The target is an archaeal pyruvate kinase C-terminal domain-containing protein.

Target sequence: MEKKIVYFEERGERNTEETLKLAKGRALELGIKHVVVASTSGETGKRAIEVFSGTGINVVVVTHQAGYKQENKLEMKEEYRKFIEERAKLVISSDLFTGVPKLVTQKYGGYSPFNLIADTLRLFSEGMKVCVEIAVMAADAGAIPVDEEVIAIAGTAKGADTAVVLKPANVHRFFDIDIREIIAIPREK

Starting minibinder sequence: FSSEEEMLEFALRLERGAARFIERLLRRFGDGLPPEIRRAIRRFLRAVERNIRRYERALREYRRRNQ

Predicted structure:
Amino acid sequence: MEKKIVYFEERGERNTEETLKLAKGRALELGIKHVVVASTSGETGKRAIEVFSGTGINVVVVTHQAGYKQENKLEMKEEYRKFIEERAKLVISSDLFTGVPKLVTQKYGGYSPFNLIADTLRLFSEGMKVCVEIAVMAADAGAIPVDEEVIAIAGTAKGADTAVVLKPANVHRFFDIDIREIIAIPREK
Amino acid sequence: FSSEEEMLEFALRLERGAARFIERLLRRFGDGLPPEIRRAIRRFLRAVERNIRRYERALREYRRRNQ
């Protein structure tokens, strides 16, 4: 089976439709049953549900609880939230990456290894870092299995520009996550 | 955590896991990256390796003092 990477010339939401189309095509080629999509406003989540409609593929939409104030939980627009909840699983999650206990870094120095992992993933693209985050969030929520490949889809700021095939993991087994293919990614960071 | 030793052991497991994760990314995808990006990732890997040495040293010191 052929493996090729689509490189977008520019990053960001302009690539959303093509990213979703490529992810759908690869999911069907590999027999992948689960797709995880990052969506803050819900717009990308709605588009993913529509693109994957009729495939039988489980679509999981992951959003951040925006900020830490009650008002910020409204960043997902109400109409998108309702559309998604009726048709897919919506995972709302907080900060995933917990580092080395503060006492250790305060006493012995060093940096949280998860900050370095996040920075490493961002060197591929912001969407790459978000793809890993949402895969772990969805796995911890019980929305996807950890023993088979899934596709994770995310982007820069909003929309989608990155899609990967990965084997997920729960947060306490984070390093078991295995990024296996890059389907699409921007050349521009 | 019930002790400083357990915290250091946990931190060391995390650092070693992070090193292996970054090494795997470089092995699988590194050849497709611009050289400057590969060098930046290797700098991050070296930072993780410095943390490993830091915590290994701290753990040896703790065990020596508490034997």
């Amino acid at each position: 089976m052929e493996k090729k990477i689509v490189y977008f010339e520019e990053r960001g939401e302009r690539n959303t439709e093509e990213t979703l189309k490529l992810a759908k095509g690869r999911a069907l080629e590999l027999g992948i049953k689960h797709v995880v999509v990052a969506s803050t406003s819900g717009e990308t989540g709605k588009r993913a549900i529509e693109v994957f409609s009729g495939t039988g593929i489980n679509v999981v939409v992951v959003t951040h609880q925006a900020g830490y104030k009650q008002e910020n939980k409204l960043e997902m627009k109400e109409e998108y939230r309702k559309f998604i909840e009726e048709r897919a699983k919506l995972v709302i999650s907080s900060d995933l990456f917990t580092g080395v206990p503060k006492l250790v870094t305060q006493k012995y120095g060093g940096y949280s290894p998860f900050n370095l992992i996040a920075d490493t993933l961002r060197l591929f693209s912001e969407g790459m870092k978000v793809c890993v985050e949402i895969a772990v969030m969805a796995a911890d929520a019980g929305a996807i299995p950890v023993d088979e490949e899934v596709i994770a889809i995310a982007g820069t700021a909003k929309g989608a520009d990155t899609a990967v095939v990965l084997k997920p993991a729960n947060v306490h087994r984070f390093f078991d996550i295995d990024i296996r293919e890059i389907i699409a990614i921007p050349r521009e960071k | 955590f019930s002790s400083e030793e357990e915290m250091l052991e946990f931190a060391l497991r995390l650092e070693r896991g992070a090193a292996r994760f970054i090494e795997r990314l470089l092995r699988r995808f590194g050849d497709g990256l611009p050289p400057e990006i590969r060098r930046a990732i290797r700098r991050f890997l070296r930072a993780v390796e410095r943390n490993i040495r830091r915590y290994e040293r701290a753990l040896r010191e703790y065990r020596r003092r508490n034997q």

All structures and binding outcomes here are predictions from a model; none comes from an experiment.

Trial 1 introduces L14M/G17V into helix 1 of the starting binder, where L14 contacts target V100 and F114, and G17 grazes target F175. Predicted affinity decreases. Both new side chains reach F175, but M14 leaves V100, and the binder's A11 and F21 lose target V100 and L121, respectively. The added bulk may unsettle neighbouring packing.

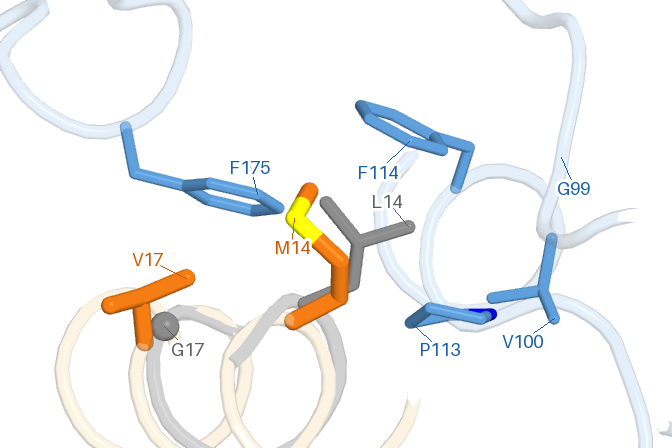
L14M/G17V near target V100, F114 and F175, with old side chains gray, new ones orange and target residues blue. Throughout, dashed lines are the polar contacts of just the one model drawn; only those that persist from model to model count as bonds in the text.

Trial 2 tests F1Y/I41V. The terminal F1 rests on target P101, and I41, in helix 2, on target T120 and F124. The variant underperforms in silico. Y1 makes no stable contact, V41 trades F124 for L123, and binder L14 loses target V100. Valine may be too short to reach F124.

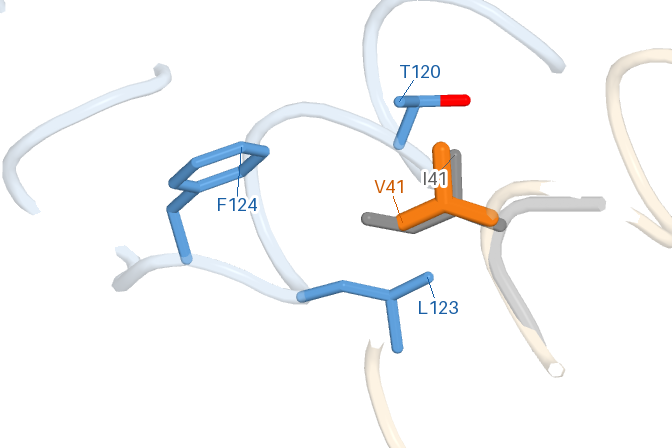
I41V with target T120, L123 and F124.

In trial 3, E4M/F29M replaces a glutamate that forms a salt bridge to target K107 and a hydrogen bond to Y108, and a ring lying against target F124, I179, E181 and I182. Predicted affinity falls sharply. The model cannot place the binder reliably, so the loss of charge and the loss of the ring cannot be told apart.

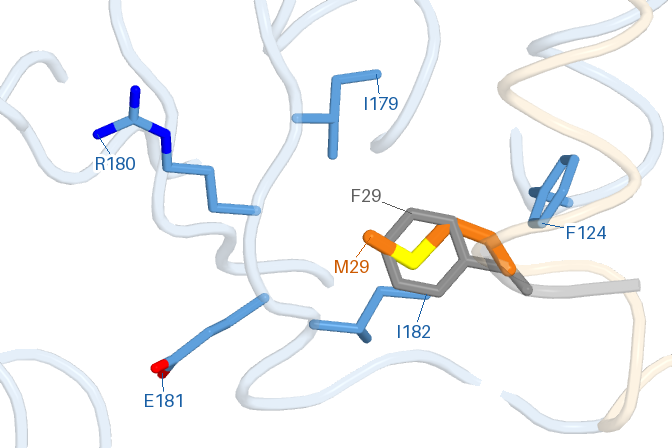
F29M with target F124 and I179 to I182.

Trial 4, F29W/N51L, alters the same ring along with N51 in helix 2, which hydrogen-bonds to the backbone of target Y111. Predicted binding is greatly reduced. W29 keeps the old contacts and adds target R180 and a hydrogen bond to the I179 backbone. L51 disengages, and binder F1 and E4 lose target P101 and K107. A larger ring might shift the binder, but the contacts do not explain so large a drop.

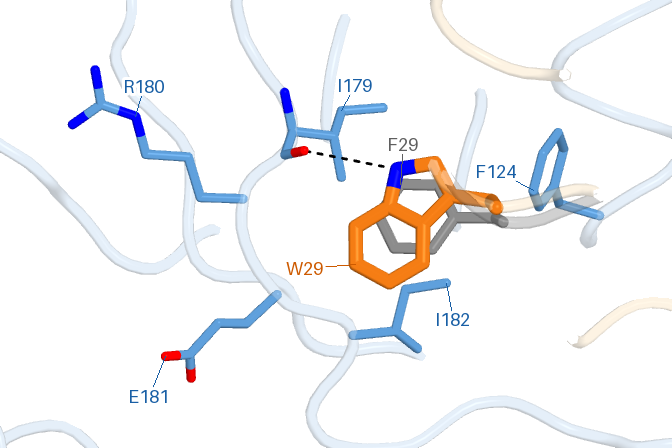
F29W with target F124 and I179 to I182.

Trial 5 makes E15M/A18E in helix 1, where E15 touches target P113 and A18 meets target I117 and F175. The result is inferior by the score. M15 retains P113, E18 adds P113 and a hydrogen bond to the I117 backbone, and binder L14 loses target V100. Placing a carboxylate among nonpolar groups probably costs more than the bond repays.

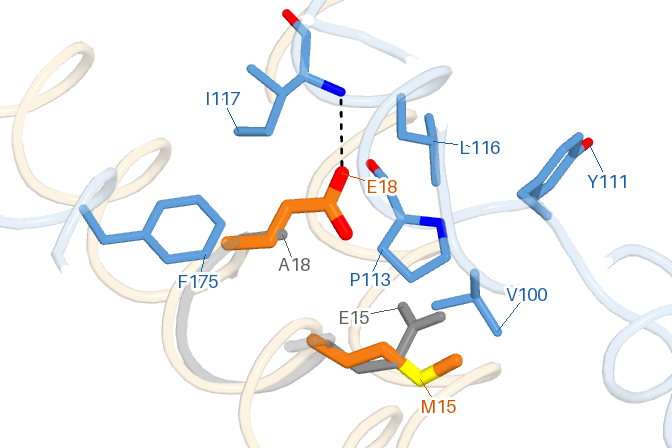
E15M/A18E near target P113, I117 and F175.

Trial 6, F1S/F10E, removes two rings that both contact target P101. Predicted binding is essentially unchanged. Neither replacement engages the target, and binder E4 and A11 also lose contacts, suggesting that this end of the interface contributes little.

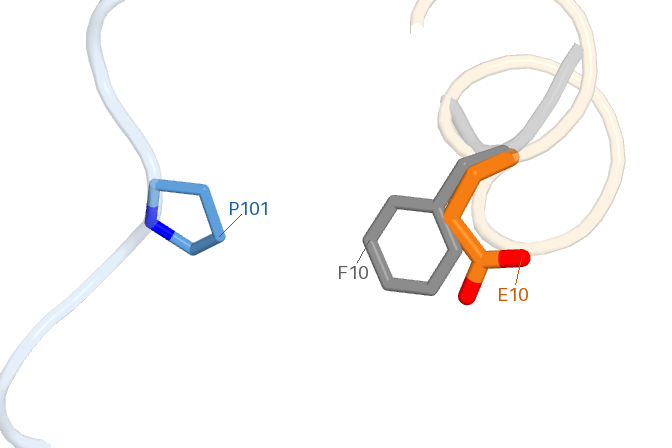
F10E with target P101.

Trial 7 applies A11S/A18L to two helix 1 alanines, the first against target V100 and the second against target I117 and F175. Predicted affinity decreases steeply, and no dependable bound structure emerges. Both glutamate and leucine at position 18 accompany losses, so space there may be tight, though the polar S11 could also contribute.

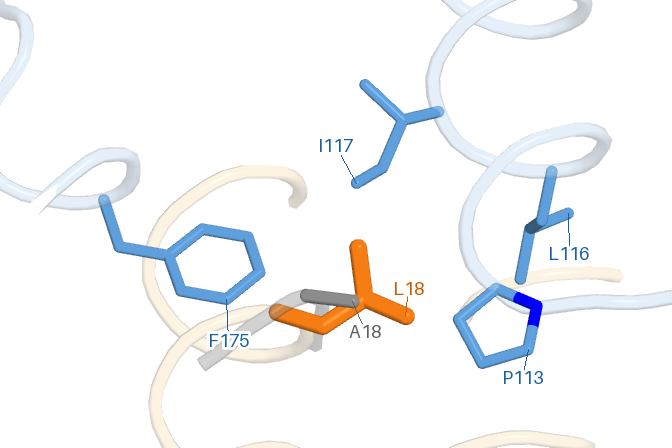
A18L near target P113, I117 and F175.

In trial 8, N51M/R54Y changes two helix 2 residues that hydrogen-bond to the target backbone: N51 at Y111, and R54 at Y108, while also lying along Y108 to G110. The variant performs about equally in silico. Neither new residue holds a contact, and binder F1 and E4 lose target P101 and K107. These backbone bonds appear dispensable, which casts more suspicion on F29W in trial 4.

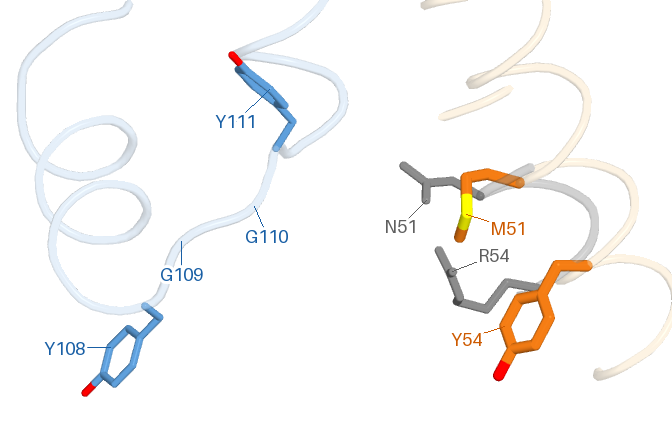
N51M/R54Y with target Y108 to Y111.

Trial 9 tests A47I/N51Q in helix 2, where A47 only brushes target L116 and N51 bonds to the target Y111 backbone. Predicted affinity rises, and the variant becomes the working design. I47 contacts Y111 and L116, Q51 lies against Y111, and binder E15 gains a hydrogen bond and packing there too. Fuller burial of Y111 and L116 plausibly outweighs the loss of the F1 and E4 contacts with target P101 and K107.

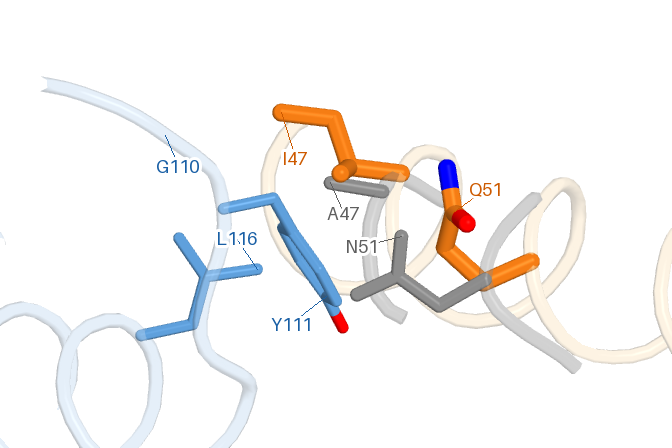
A47I/N51Q with target G110, Y111 and L116.

Trial 10 adds G17L/I22H to helix 1 of the working design, where G17 scarcely reaches target F175 and I22 contacts target T120. Predicted affinity holds roughly level, and the mutations are not kept. L17 meets F175, while H22 touches target I117 and hydrogen-bonds to T120. Contacts lost at binder A18, F21 and I41 may cancel these gains. Position 17 evidently can accept some bulk.

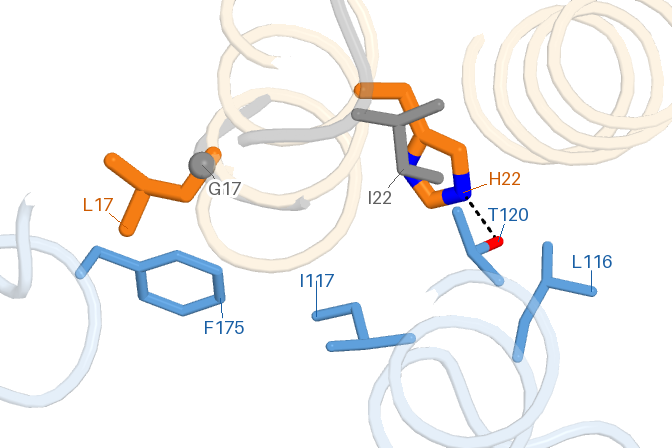
G17L/I22H near target I117, T120 and F175.

Trial 11, I22N/F44Y, changes two residues that share target T120; F44, in helix 2, also covers target L116, D119 and L123. The variant underperforms the working design by a wide margin in silico. Y44 keeps all four partners, but N22 makes only glancing contacts, and binder F21 and F29 lose target F174 and R180. Asparagine may fill the space less well than isoleucine or histidine, or the tyrosine hydroxyl may be costly to bury.

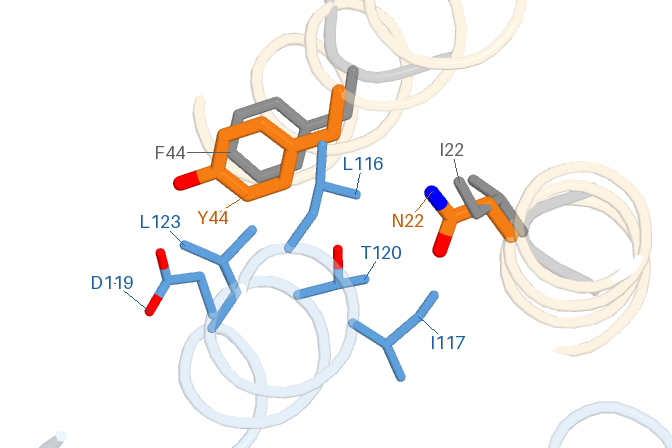
I22N/F44Y with target L116, I117, D119, T120 and L123.

Trial 12 introduces E15P/F29T. Here E15 contacts target Y111 and P113, and F29 spans target F124 and I179 to I182. Predicted binding is severely reduced, and the binder's position becomes uncertain. Proline probably disrupts helix 1, and threonine is likely too small to cover the patch beneath F29.

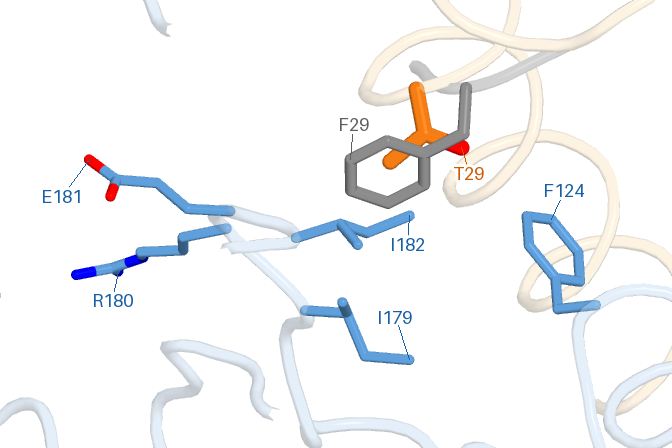
F29T with target F124 and I179 to I182.

In trial 13, E15D/Q51G shortens two side chains touching target Y111, of which E15 also hydrogen-bonds to it and contacts target P113. The variant is comparable by the score and is not adopted. D15 only skims P113, and G51 makes no lasting contact. Neither longer side chain seems essential, hinting that I47 supplies much of the gain in trial 9.

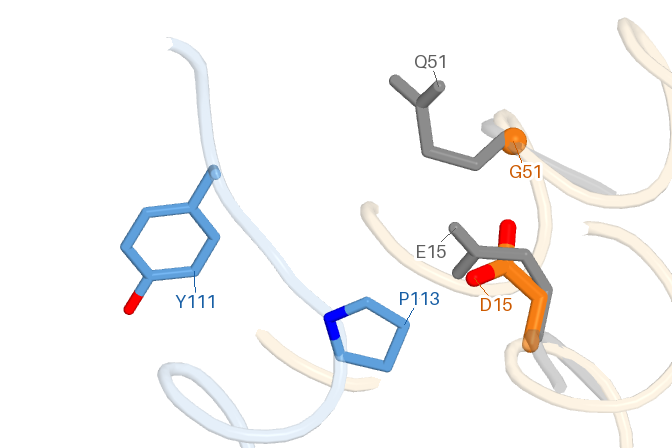
E15D/Q51G with target Y111 and P113.

Trial 14 makes F21Y/L25D in helix 1. F21 sits among target I117, L121, F174, F175 and I177, and L25 leans on target F124. Predicted affinity falls drastically, with no trustworthy model of the complex. A hydroxyl and a charge both enter nonpolar surroundings, and either could be responsible.

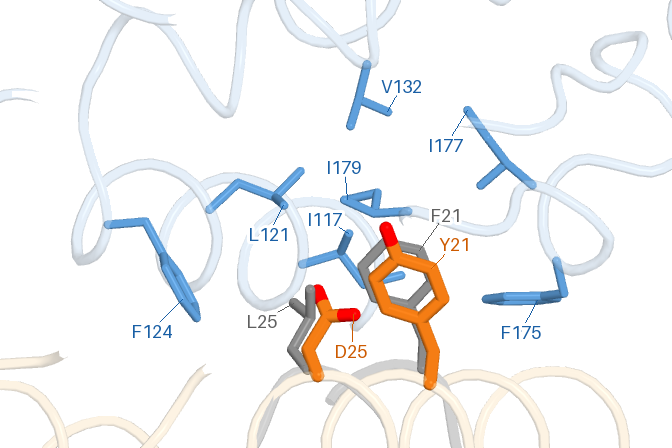
F21Y/L25D laid onto the earlier design's pose, near target I117, L121, F124 and F175.

Trial 15 tests R24K/R54M. R24, in helix 1, forms a salt bridge with target D178 and a hydrogen bond to the I177 backbone, while R54 has no stable contact in the working design. Predicted affinity increases, and both mutations are carried forward. K24 preserves the salt bridge, M54 settles against target Y108, and binder V48 gains target L116, though E15 releases target Y111. The added nonpolar contact may explain the gain, but neither mutation is tested alone.

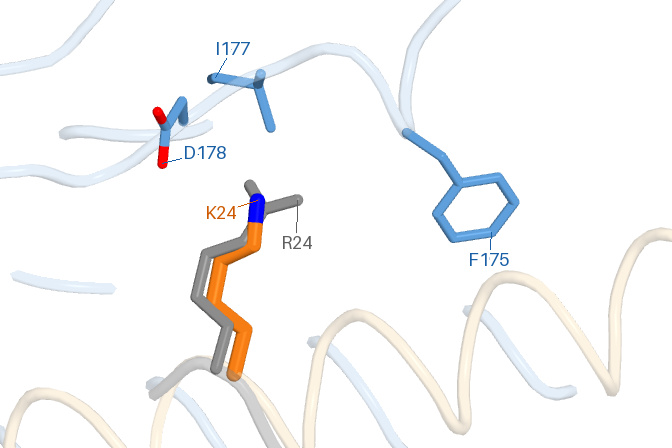
R24K with target F175, I177 and D178.

In trial 16, R28N/I41V replaces an arginine that pairs with target D178 and bonds to the I179 backbone, and an isoleucine touching target T120, L123 and F124. The variant is far inferior by the score. N28 loses both polar interactions, and V41 again fails to reach F124. Binder A40 gains target L123, while V48 loses target L116. The missing salt bridge probably compounds the thinner packing.

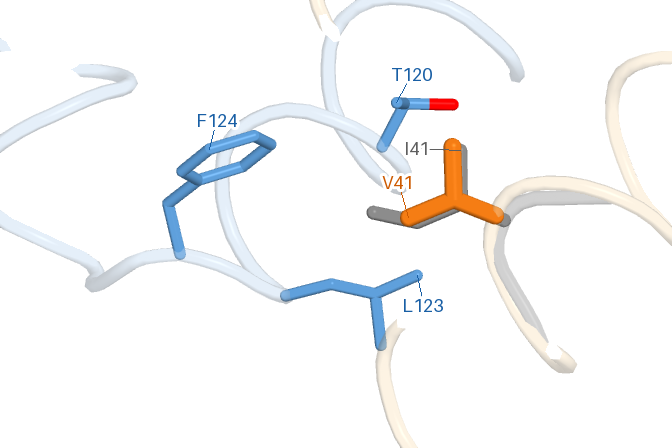
I41V with target T120, L123 and F124.

The best design is that of trial 15, which carries R24K/A47I/N51Q/R54M. It far outperforms the starting binder in silico, and its interface is modelled with confidence.

Final sequence: FSSEEEMLEFALRLERGAARFIEKLLRRFGDGLPPEIRRAIRRFLRIVERQIRMYERALREYRRRNQ

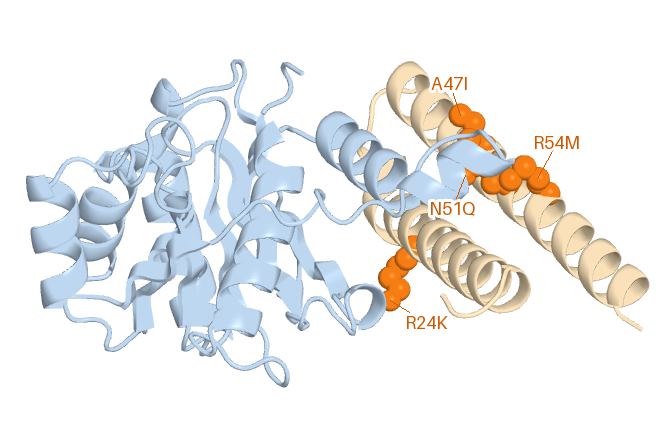
The final complex, with the target pale blue, the binder pale orange and side chains that differ from the start as orange spheres.

The predictions favor a nonpolar core on the binder: F21 among target I117, L121, F174 and F175; L25, F29 and I41 around target F124; and I22 and F44 over target T120. They also favor alanine at binder position 18, positive charges at 24 and 28 facing target D178, isoleucine at 47 against target Y111 and L116, and possibly methionine at 54 against target Y108. Binder positions 1, 10, 17 and 51 appear more permissive, and position 15 tolerates aspartate.

The predictions disfavor replacing F29 with methionine, tryptophan or threonine, shortening I41 or R28, enlarging A18, putting proline in helix 1, and adding charges or hydroxyls to the core. Because every trial pairs two mutations, each of these preferences remains an inference.